Student: The binder covers a patch of strands and neighbouring loops on ureidoglycolate lyase from Pseudomonadota.

The target is: MTRTIKAEPLTPEALAPWGQVLTSNGGPAQRDEYATSTDNLRGHAKLNVTFMRVADRAPRIKAIERHPHSMQLFVPMNGVRYLAVVCPALPDGGPDIANIRAFVAHGGQAVNYDAGVWHGPLCVLDKPGDFTMIRHDDGGPEDTELVMVDETIEVELPE

The starting minibinder, 92 residues long, is: MLKLTENEKKQIKKILNIVINSLKNRFETFKAPLKAGSLNYDNVVDYAKKMVDYLVDYRFGGFSEEKKEKIKELLMEILKKFIKEYIEEFKQ

Co-folded model of the target and the binder:
């Protein structure tokens, strides 16, 4: 089964149920603090700083994941556009696939997902993207939960 | 032959752990259908294959199709053994 959703512009307000957007306010100076949003729910897990090179791909959603015990911050390093994909939780905690949303981020926006929220892996647009990814990681099996989407969800980009 | 850097080997191990964990997290979801016969070994393998295909394409998207396919085959060989043993323990 295939369906199409429309991507929306990424804004702090739109992402608020799932996390924060680190972005310029357009002014001459800015220093915003996000430390209170960097949850580490397992005291033994260490801060992991990872460089990622992600190939660009067609804007489709085939999987949703979460990190139950850690925030996850993605910082674009080479100005690439990307999709930030998010999903509400059902009452039983599983992903509410019917209500998946996708946001188009410009390369000056970073996203910081709260611990335990359902989100998609990055979908990089236009060209391969370079990102710094930061989360608390103990290397164990409980770091990541992945759920495959039974349908193909195409994402229509805005003009 | 499949040539991998140490970091690539680490990422392959992480992919394996993600798939195993995701299968285990669905244990209660699989339990009743497996007992009833509406879900079987091949169905669980097919689900695992979807996860492997997605994760390899995502994490190794810049690799040649040949190299990605070899990585997928390696992962599926390991996962098929795990799934078989897991389902057999469930029937006990």
């Amino acid at each position: 089964m295939t369906r199409t959703i429309k991507a929306e512009p990424l804004t702090p307000e739109a992402l608020a149920p799932w996390g924060q957007v680190l972005t310029s306010n357009g002014g001459p100076a800015q220093r915003d603090e996000y430390a209170t949003s960097t949850d580490n729910l397992r005291g033994h897990a260490k801060l992991n700083v990872t460089f990622m090179r992600v190939a660009d791909r067609a804007p489709r959603i085939k999987a949703i994941e979460r990190h139950p015990h850690s925030m996850q911050l993605f910082v674009p390093m080479n100005g690439v556009r990307y999709l930030a994909v998010v999903c509400p939780a059902l009452p039983d905690g599983g992903p509410d696939i019917a209500n998946i949303r996708a946001f188009v981020a410009h390369g000056g926006q970073a996203v910081n997902y709260d611990a335990g929220v359902w989100h998609g892996p990055l979908c990089v647009l236009d060209k391969p993207g370079d990102f710094t990814m930061i989360r608390h990681d103990d290397g164990g099996p409980e770091d990541t939960e992945l759920v495959m989407v039974d349908e193909t969800i195409e994402v229509e980009l805005p003009e | 032959m499949l040539k991998l850097t140490e970091n690539e080997k680490k990422q392959i191990k992480k992919i394996l752990n993600i798939v195993i964990n995701s299968l285990k997290n669905r244990f209660e979801t699989f339990k009743a259908p497996l007992k009833a016969g509406s879900l079987n070994y091949d169905n669980v393998v097919d689900y695992a294959k979807k996860m492997v295909d997605y994760l390899v394409d995502y994490r190794f998207g810049g690799f040649s199709e040949e190299k990605k396919e070899k990585i997928k085959e390696l992962l599926m060989e390991i996962l098929k053994k795990f799934i078989k043993e897991y389902i057999e323990e469930f029937k006990q």

How do they meet?

Tutor: Every structure and outcome here comes from prediction, with no binding measured. Binder helix 1 lies along the target from D137 to L146. Helix 2 covers a largely nonpolar target surface including V54, P121, L146 and M148. Each round is compared with the reference, the best design so far.

Student: Round 1 is K14D/Y47M. Binder K14 forms a salt bridge with target D137, while Y47 rests on target M148 and hydrogen-bonds to its backbone. What happens?

Tutor: The rank is about level, so the start remains the reference. Neither new residue holds a contact, but binder N17 gains a hydrogen bond to the target's G139 backbone, which may compensate.

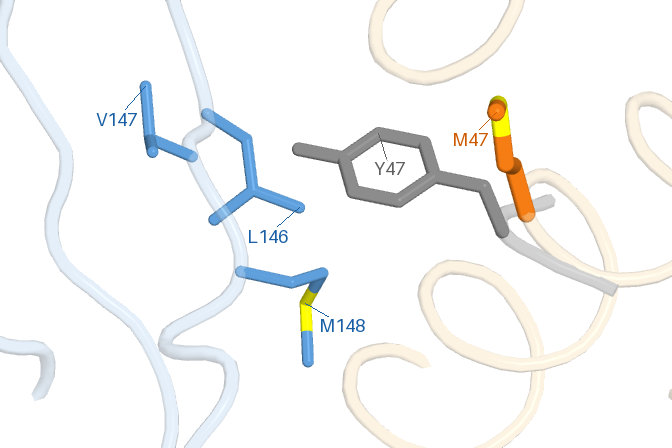
Y47M beside target L146, V147 and M148, with the old side chain gray, the new one orange and target residues blue. Each close-up shows one of several predicted models, with close polar atoms joined by dashes; the text follows the consensus of the predictions, so the two can differ.

Student: Round 2 is N21V/R26L/M51F/Y54E. N21 hydrogen-bonds to the target backbone at P141 and T144, and R26 is free of the interface. M51 touches target L146 and M148, and Y54 spans target K62, A63, P121 and M148.

Tutor: It ranks about the same and is set aside. E54 pairs with target R57, and F51 adds target V147, perhaps offsetting the hydrogen bonds lost at binder positions 21 and 47.

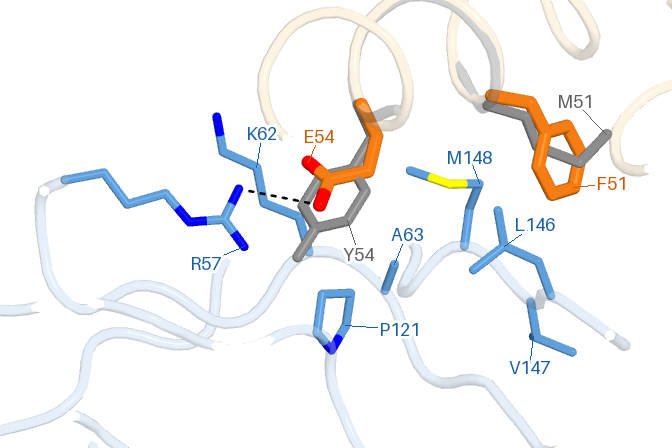
Y54E/M51F among target R57, K62, A63, P121 and L146 to M148.

Student: In round 3, K14Y/S22F/R26E/K50L, K14 and R26 change again. S22 hydrogen-bonds to the target's L146 backbone, and K50 leans on target M148.

Tutor: The modelled interaction gets weaker. Y14 trades the salt bridge for contact with target G139, while F22 and L50 only graze their partners. Since round 1 tolerates losing that bridge, the missing serine bond is a likelier cause.

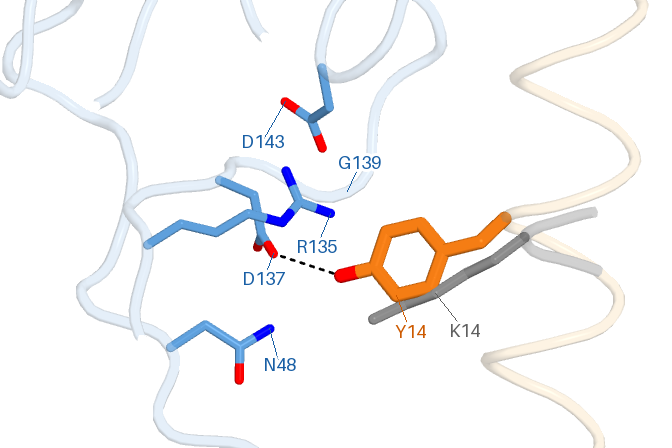
K14Y near target R135, D137, G139 and D143.

Student: What about round 4, Y47L/Y58W/G61S? Y47 holds target M148. Y58 lies against target V54, P121 and L122, bonding to the L122 backbone, and loop residue G61 brushes target A55.

Tutor: This ranks worse. W58 meets target M52 and P121 without that bond, and L47 and S61 only skim the surface. Losing both tyrosines' hydrogen bonds may matter, as may binder R59 approaching the like-charged target R135.

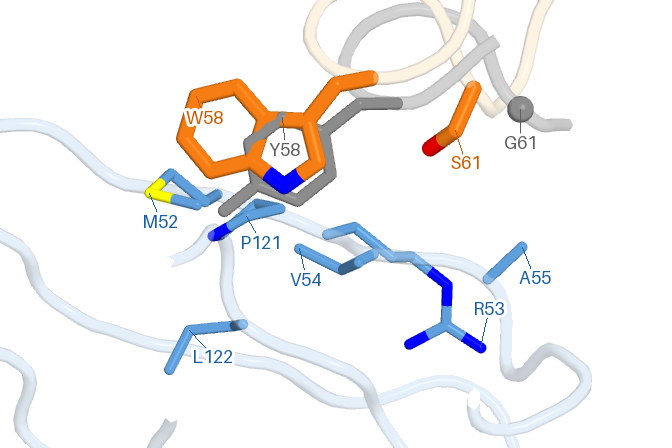
Y58W/G61S with target M52 to A55, P121 and L122.

Student: Round 5 brings K50S/L55E/G61V. K50 and L55 sit on target M148 and L146 respectively, with G61 near target A55.

Tutor: Little changes, and the reference stays. V61 settles against target V54 and A55, possibly balancing the looser contact of S50 and the placement of E55 near the negative target E65.

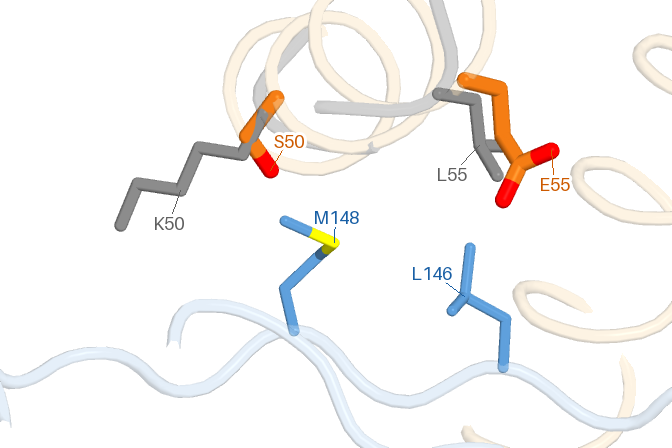
L55E/K50S beside target L146 and M148.

Student: Round 6 is I18T/N21G, in helix 1. I18 touches target T144 and L146, and N21 bonds to the target backbone at P141 and T144.

Tutor: The modelled interaction gets stronger, making this the reference. T18 keeps target T144, and G21 hardly reaches target P141. Binder N17 now bonds to the target's G139 backbone and touches G140, while K14 also meets target G139. Smaller side chains may let the helix settle against this loop, though neither mutation is tested alone.

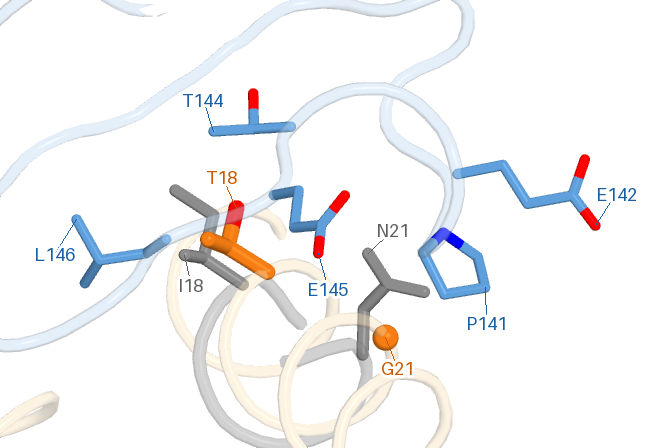
I18T/N21G facing target P141, E142 and T144 to L146.

Student: Round 7, L2V/F60L, changes loop residues with no lasting hold on the target.

Tutor: The ranking is essentially unchanged, and neither is kept. The replacements also stay off the target, which probably explains it.

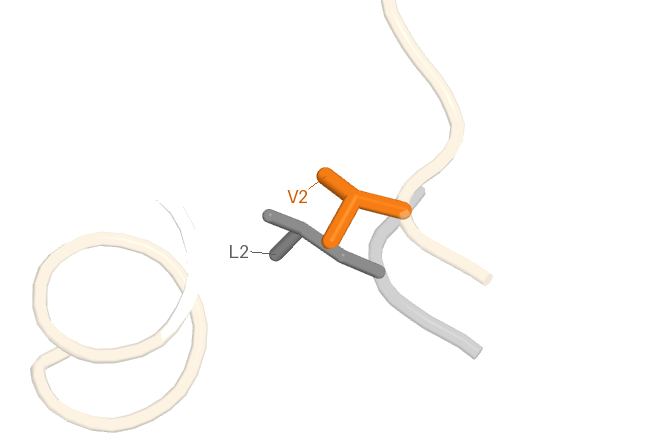
L2V, with no target residue near enough to draw.

Student: Round 8 is S22E/K50Y/Y54V. S22 bonds to target L146, K50 touches target M148, and Y54 covers target K62, A63, P121 and M148.

Tutor: It ranks worse. Y50 gains a bond to the target's V149 backbone, but binder positions 22 and 47 lose theirs, and the valine misses target A63 and P121. Those losses plausibly outweigh the gain.

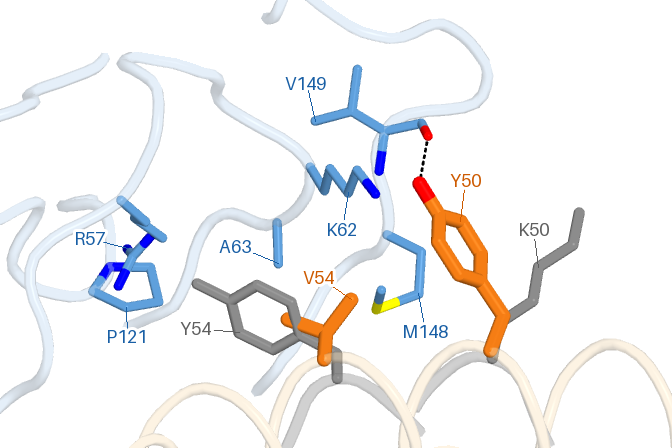
Y54V/K50Y among target K62, A63, P121, M148 and V149.

Student: And round 9, N25A/K50Q/Y54F/E77D? N25 touches target E145, K50 and Y54 share target M148, and E77 in helix 3 is outside the interface.

Tutor: This ranks better and becomes the reference. A25 and Q50 keep the same partners, and F54 lies on target A63, P121 and M148. A ring without a hydroxyl may suit that nonpolar patch, but the contacts change too little to assign credit.

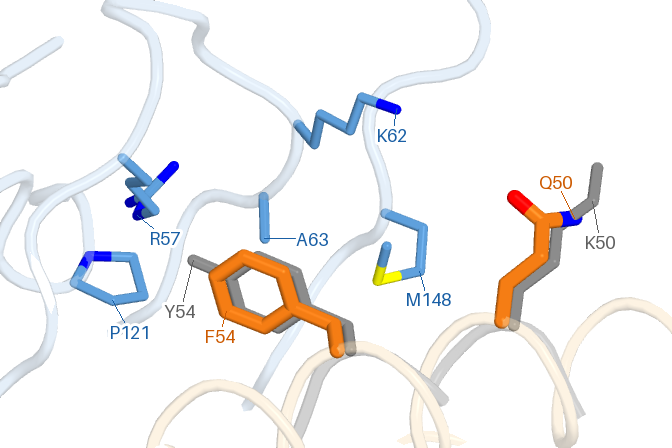
Y54F/K50Q with target R57, K62, A63, P121 and M148.

Student: Round 10 is K24M/E69Q, in helices 1 and 3. Neither old residue engages the target.

Tutor: The modelled interaction holds about steady, so the reference stands. Neither new residue finds a target partner.

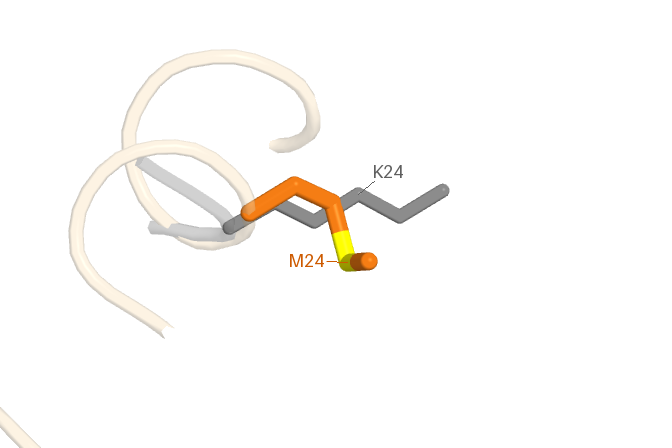
K24M, with the target too distant to appear.

Student: Round 11 is K14L/A25S/Y47D. K14 meets target D137 and G139, A25 touches target E145, and Y47 bonds to target M148.

Tutor: It ranks far worse, and the binder adopts a different pose. L14 now lies on target T144 and L146, S25 grazes target D150, and D47 loses contact. Aspartate probably suits the greasy methionine poorly, but the shift obscures each mutation's part.

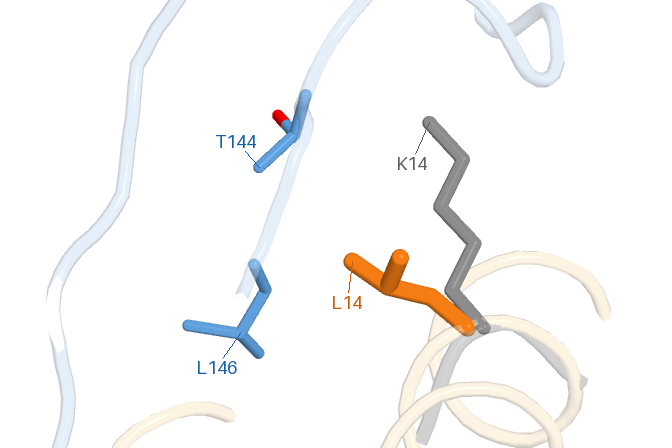
K14L near target T144 and L146, with the old binder laid onto the new pose.

Student: Round 12 is K24M/F82W/F90L. K24 and these helix 3 phenylalanines all lack a regular target partner.

Tutor: The modelled interaction gets stronger, and all three enter the reference. None of the new residues engages the target, so contacts do not explain it. K24M makes no evident difference alongside E69Q in round 10, hinting at an effect of helix 3 on the binder's own fold.

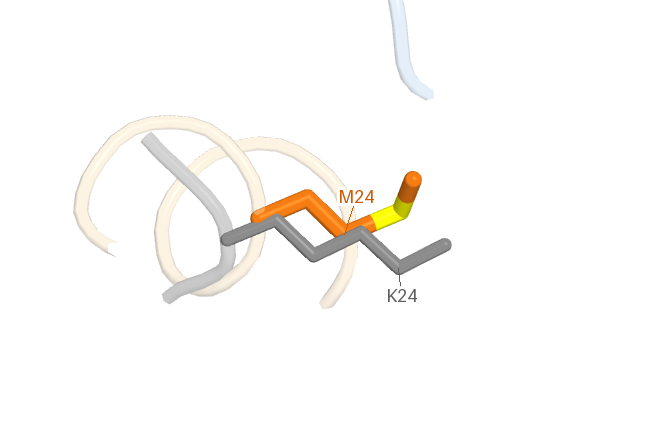
K24M, with no target residue within drawing range.

Student: Round 13, D46G/K68Q, changes residues in helices 2 and 3 that are also off the interface.

Tutor: It ranks about level and is not carried forward. Both positions stay clear of the target. Binder D57 gains a salt bridge and a backbone hydrogen bond with target R57, without evident benefit.

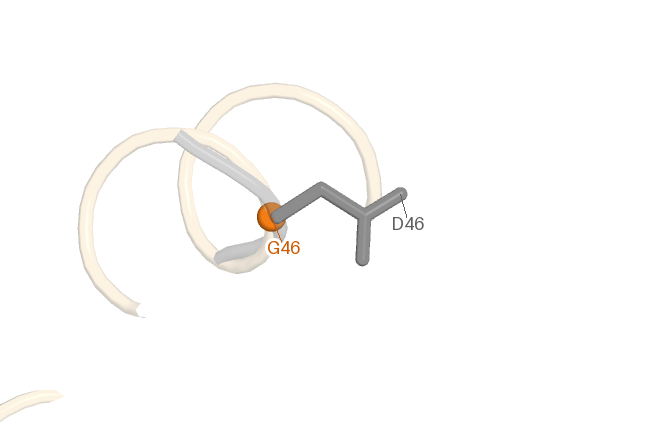
D46G, with no target residue close enough to show.

Student: Round 14 is G21A/A25R/F54Y. G21 brushes target P141 and A25 touches target E145. In this reference, F54 covers target K62 as well as A63, P121 and M148.

Tutor: The modelled interaction gets much weaker. R25 gains a salt bridge to target E145 and a bond to the T144 backbone, and Y54 keeps all but target K62. However, A21 now rests on target P141, while binder N17 loses its packing against that loop. Added bulk may disturb the fit of helix 1, although round 2 tolerates valine at 21 in another background.

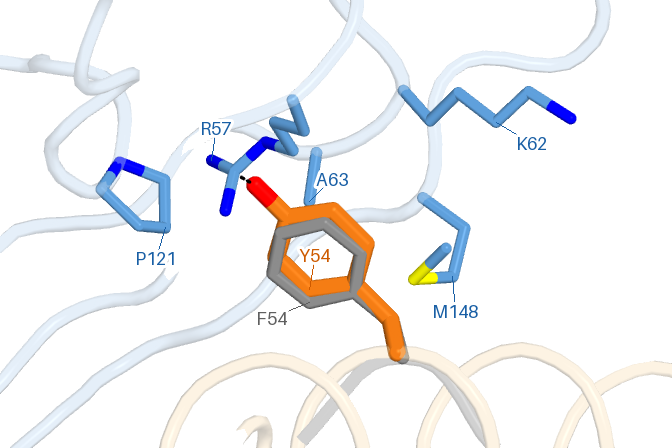
F54Y among target R57, K62, A63, P121 and M148.

Student: How does round 15, T18Y/F54T, fare? T18 touches target T144, and F54 fills the patch we just discussed.

Tutor: Far worse than the reference. Y18 still meets target T144, but T54 only skims target A63 and M148. Threonine seems too short for this patch, like valine in round 8, though the bulk of Y18 may contribute.

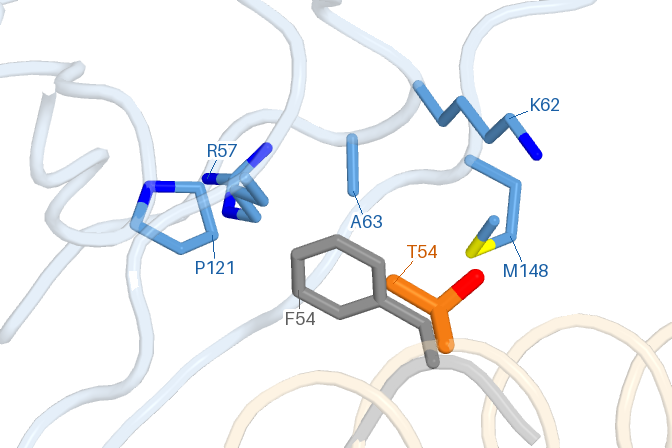
F54T beside target R57, K62, A63, P121 and M148.

Student: Round 16 is P33G/K80R, in helices 1 and 3, where neither residue holds the target.

Tutor: There is no real change in rank, and the reference stays. G33 and R80 remain outside the interface too.

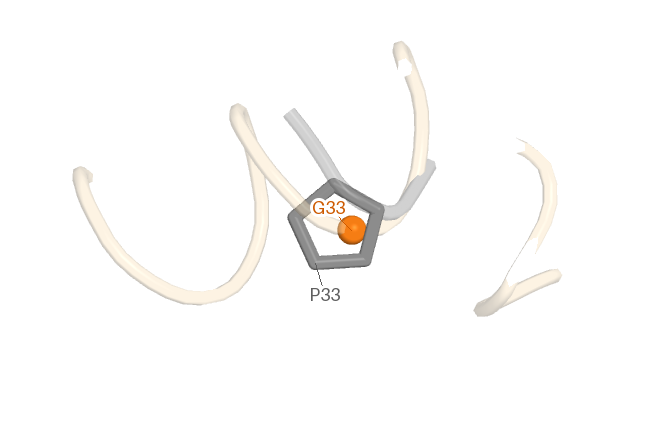
P33G, with no target residue nearby to draw.

Student: Round 17 is N7S/K14E. N7 has no target partner, while K14 pairs with target D137 and touches G139.

Tutor: The modelled interaction is much the same, so neither is kept. Neither S7 nor E14 holds a contact. As in round 1, the salt bridge appears dispensable, perhaps because water competes well for such charges.

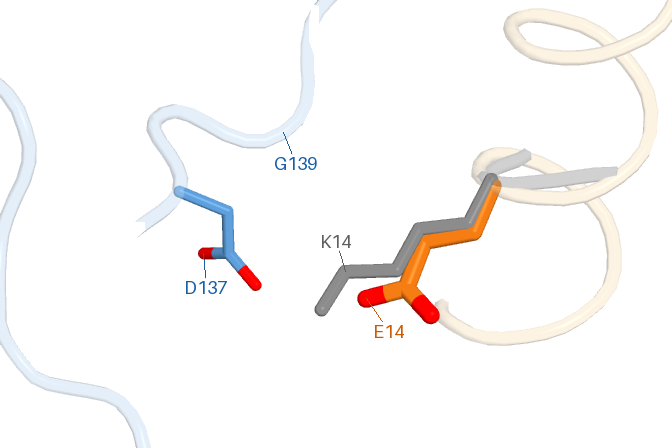
K14E near target D137 and G139.

Student: Round 18 is S22A/Y47F/Q50M. S22 and Y47 bond to the target backbone at L146 and M148 respectively, and Q50 touches target M148.

Tutor: It ranks far worse. M50 keeps its partner, but A22 scarcely reaches target L146 and F47 disengages. Removing both hydroxyls removes both bonds, the likely cause. Rounds 1 and 2 tolerate losing the Y47 bond, which points toward S22 or the combined loss.

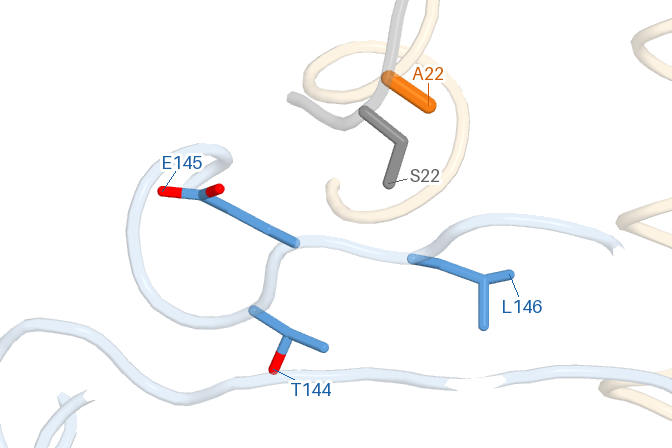
S22A facing target T144, E145 and L146.

Student: Which design is best overall?

Tutor: The one from round 12, which ranks far better than the start and has a confidently predicted interface. It carries I18T/N21G, N25A/K50Q/Y54F/E77D and K24M/F82W/F90L.

Its sequence is: MLKLTENEKKQIKKILNTVIGSLMARFETFKAPLKAGSLNYDNVVDYAKQMVDFLVDYRFGGFSEEKKEKIKELLMDILKKWIKEYIEELKQ

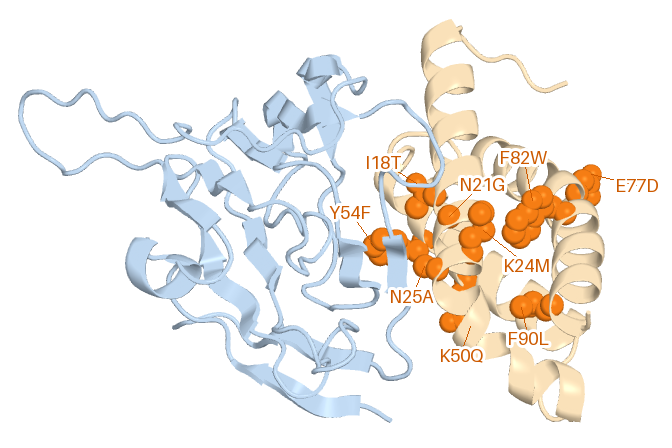
The final complex, with the target pale blue, the binder pale orange and side chains that differ from the start as orange spheres.

Student: So what does this target want from a binder?

Tutor: The predictions favor hydrogen bonds to its backbone alongside nonpolar cover, though mutations come in groups, so each position's role is inferred. In helix 1, they favor small residues, T18, G21 and A25, with N17 bonding to target G139 and S22 to target L146. Every design that replaces S22 ranks worse.

In helix 2, they favor F54 over target A63, P121 and M148. The best design also has nonpolar M51 and L55 on target L146, Q50 against target M148, and tyrosines at 47 and 58 bonding to target M148 and L122.

They argue against short side chains at binder position 54, added bulk along the small-residue face of helix 1, and removing the S22 and Y47 hydroxyls together. Salt bridges appear to count for little: the one from K14 can go, and no design that adds one ranks better.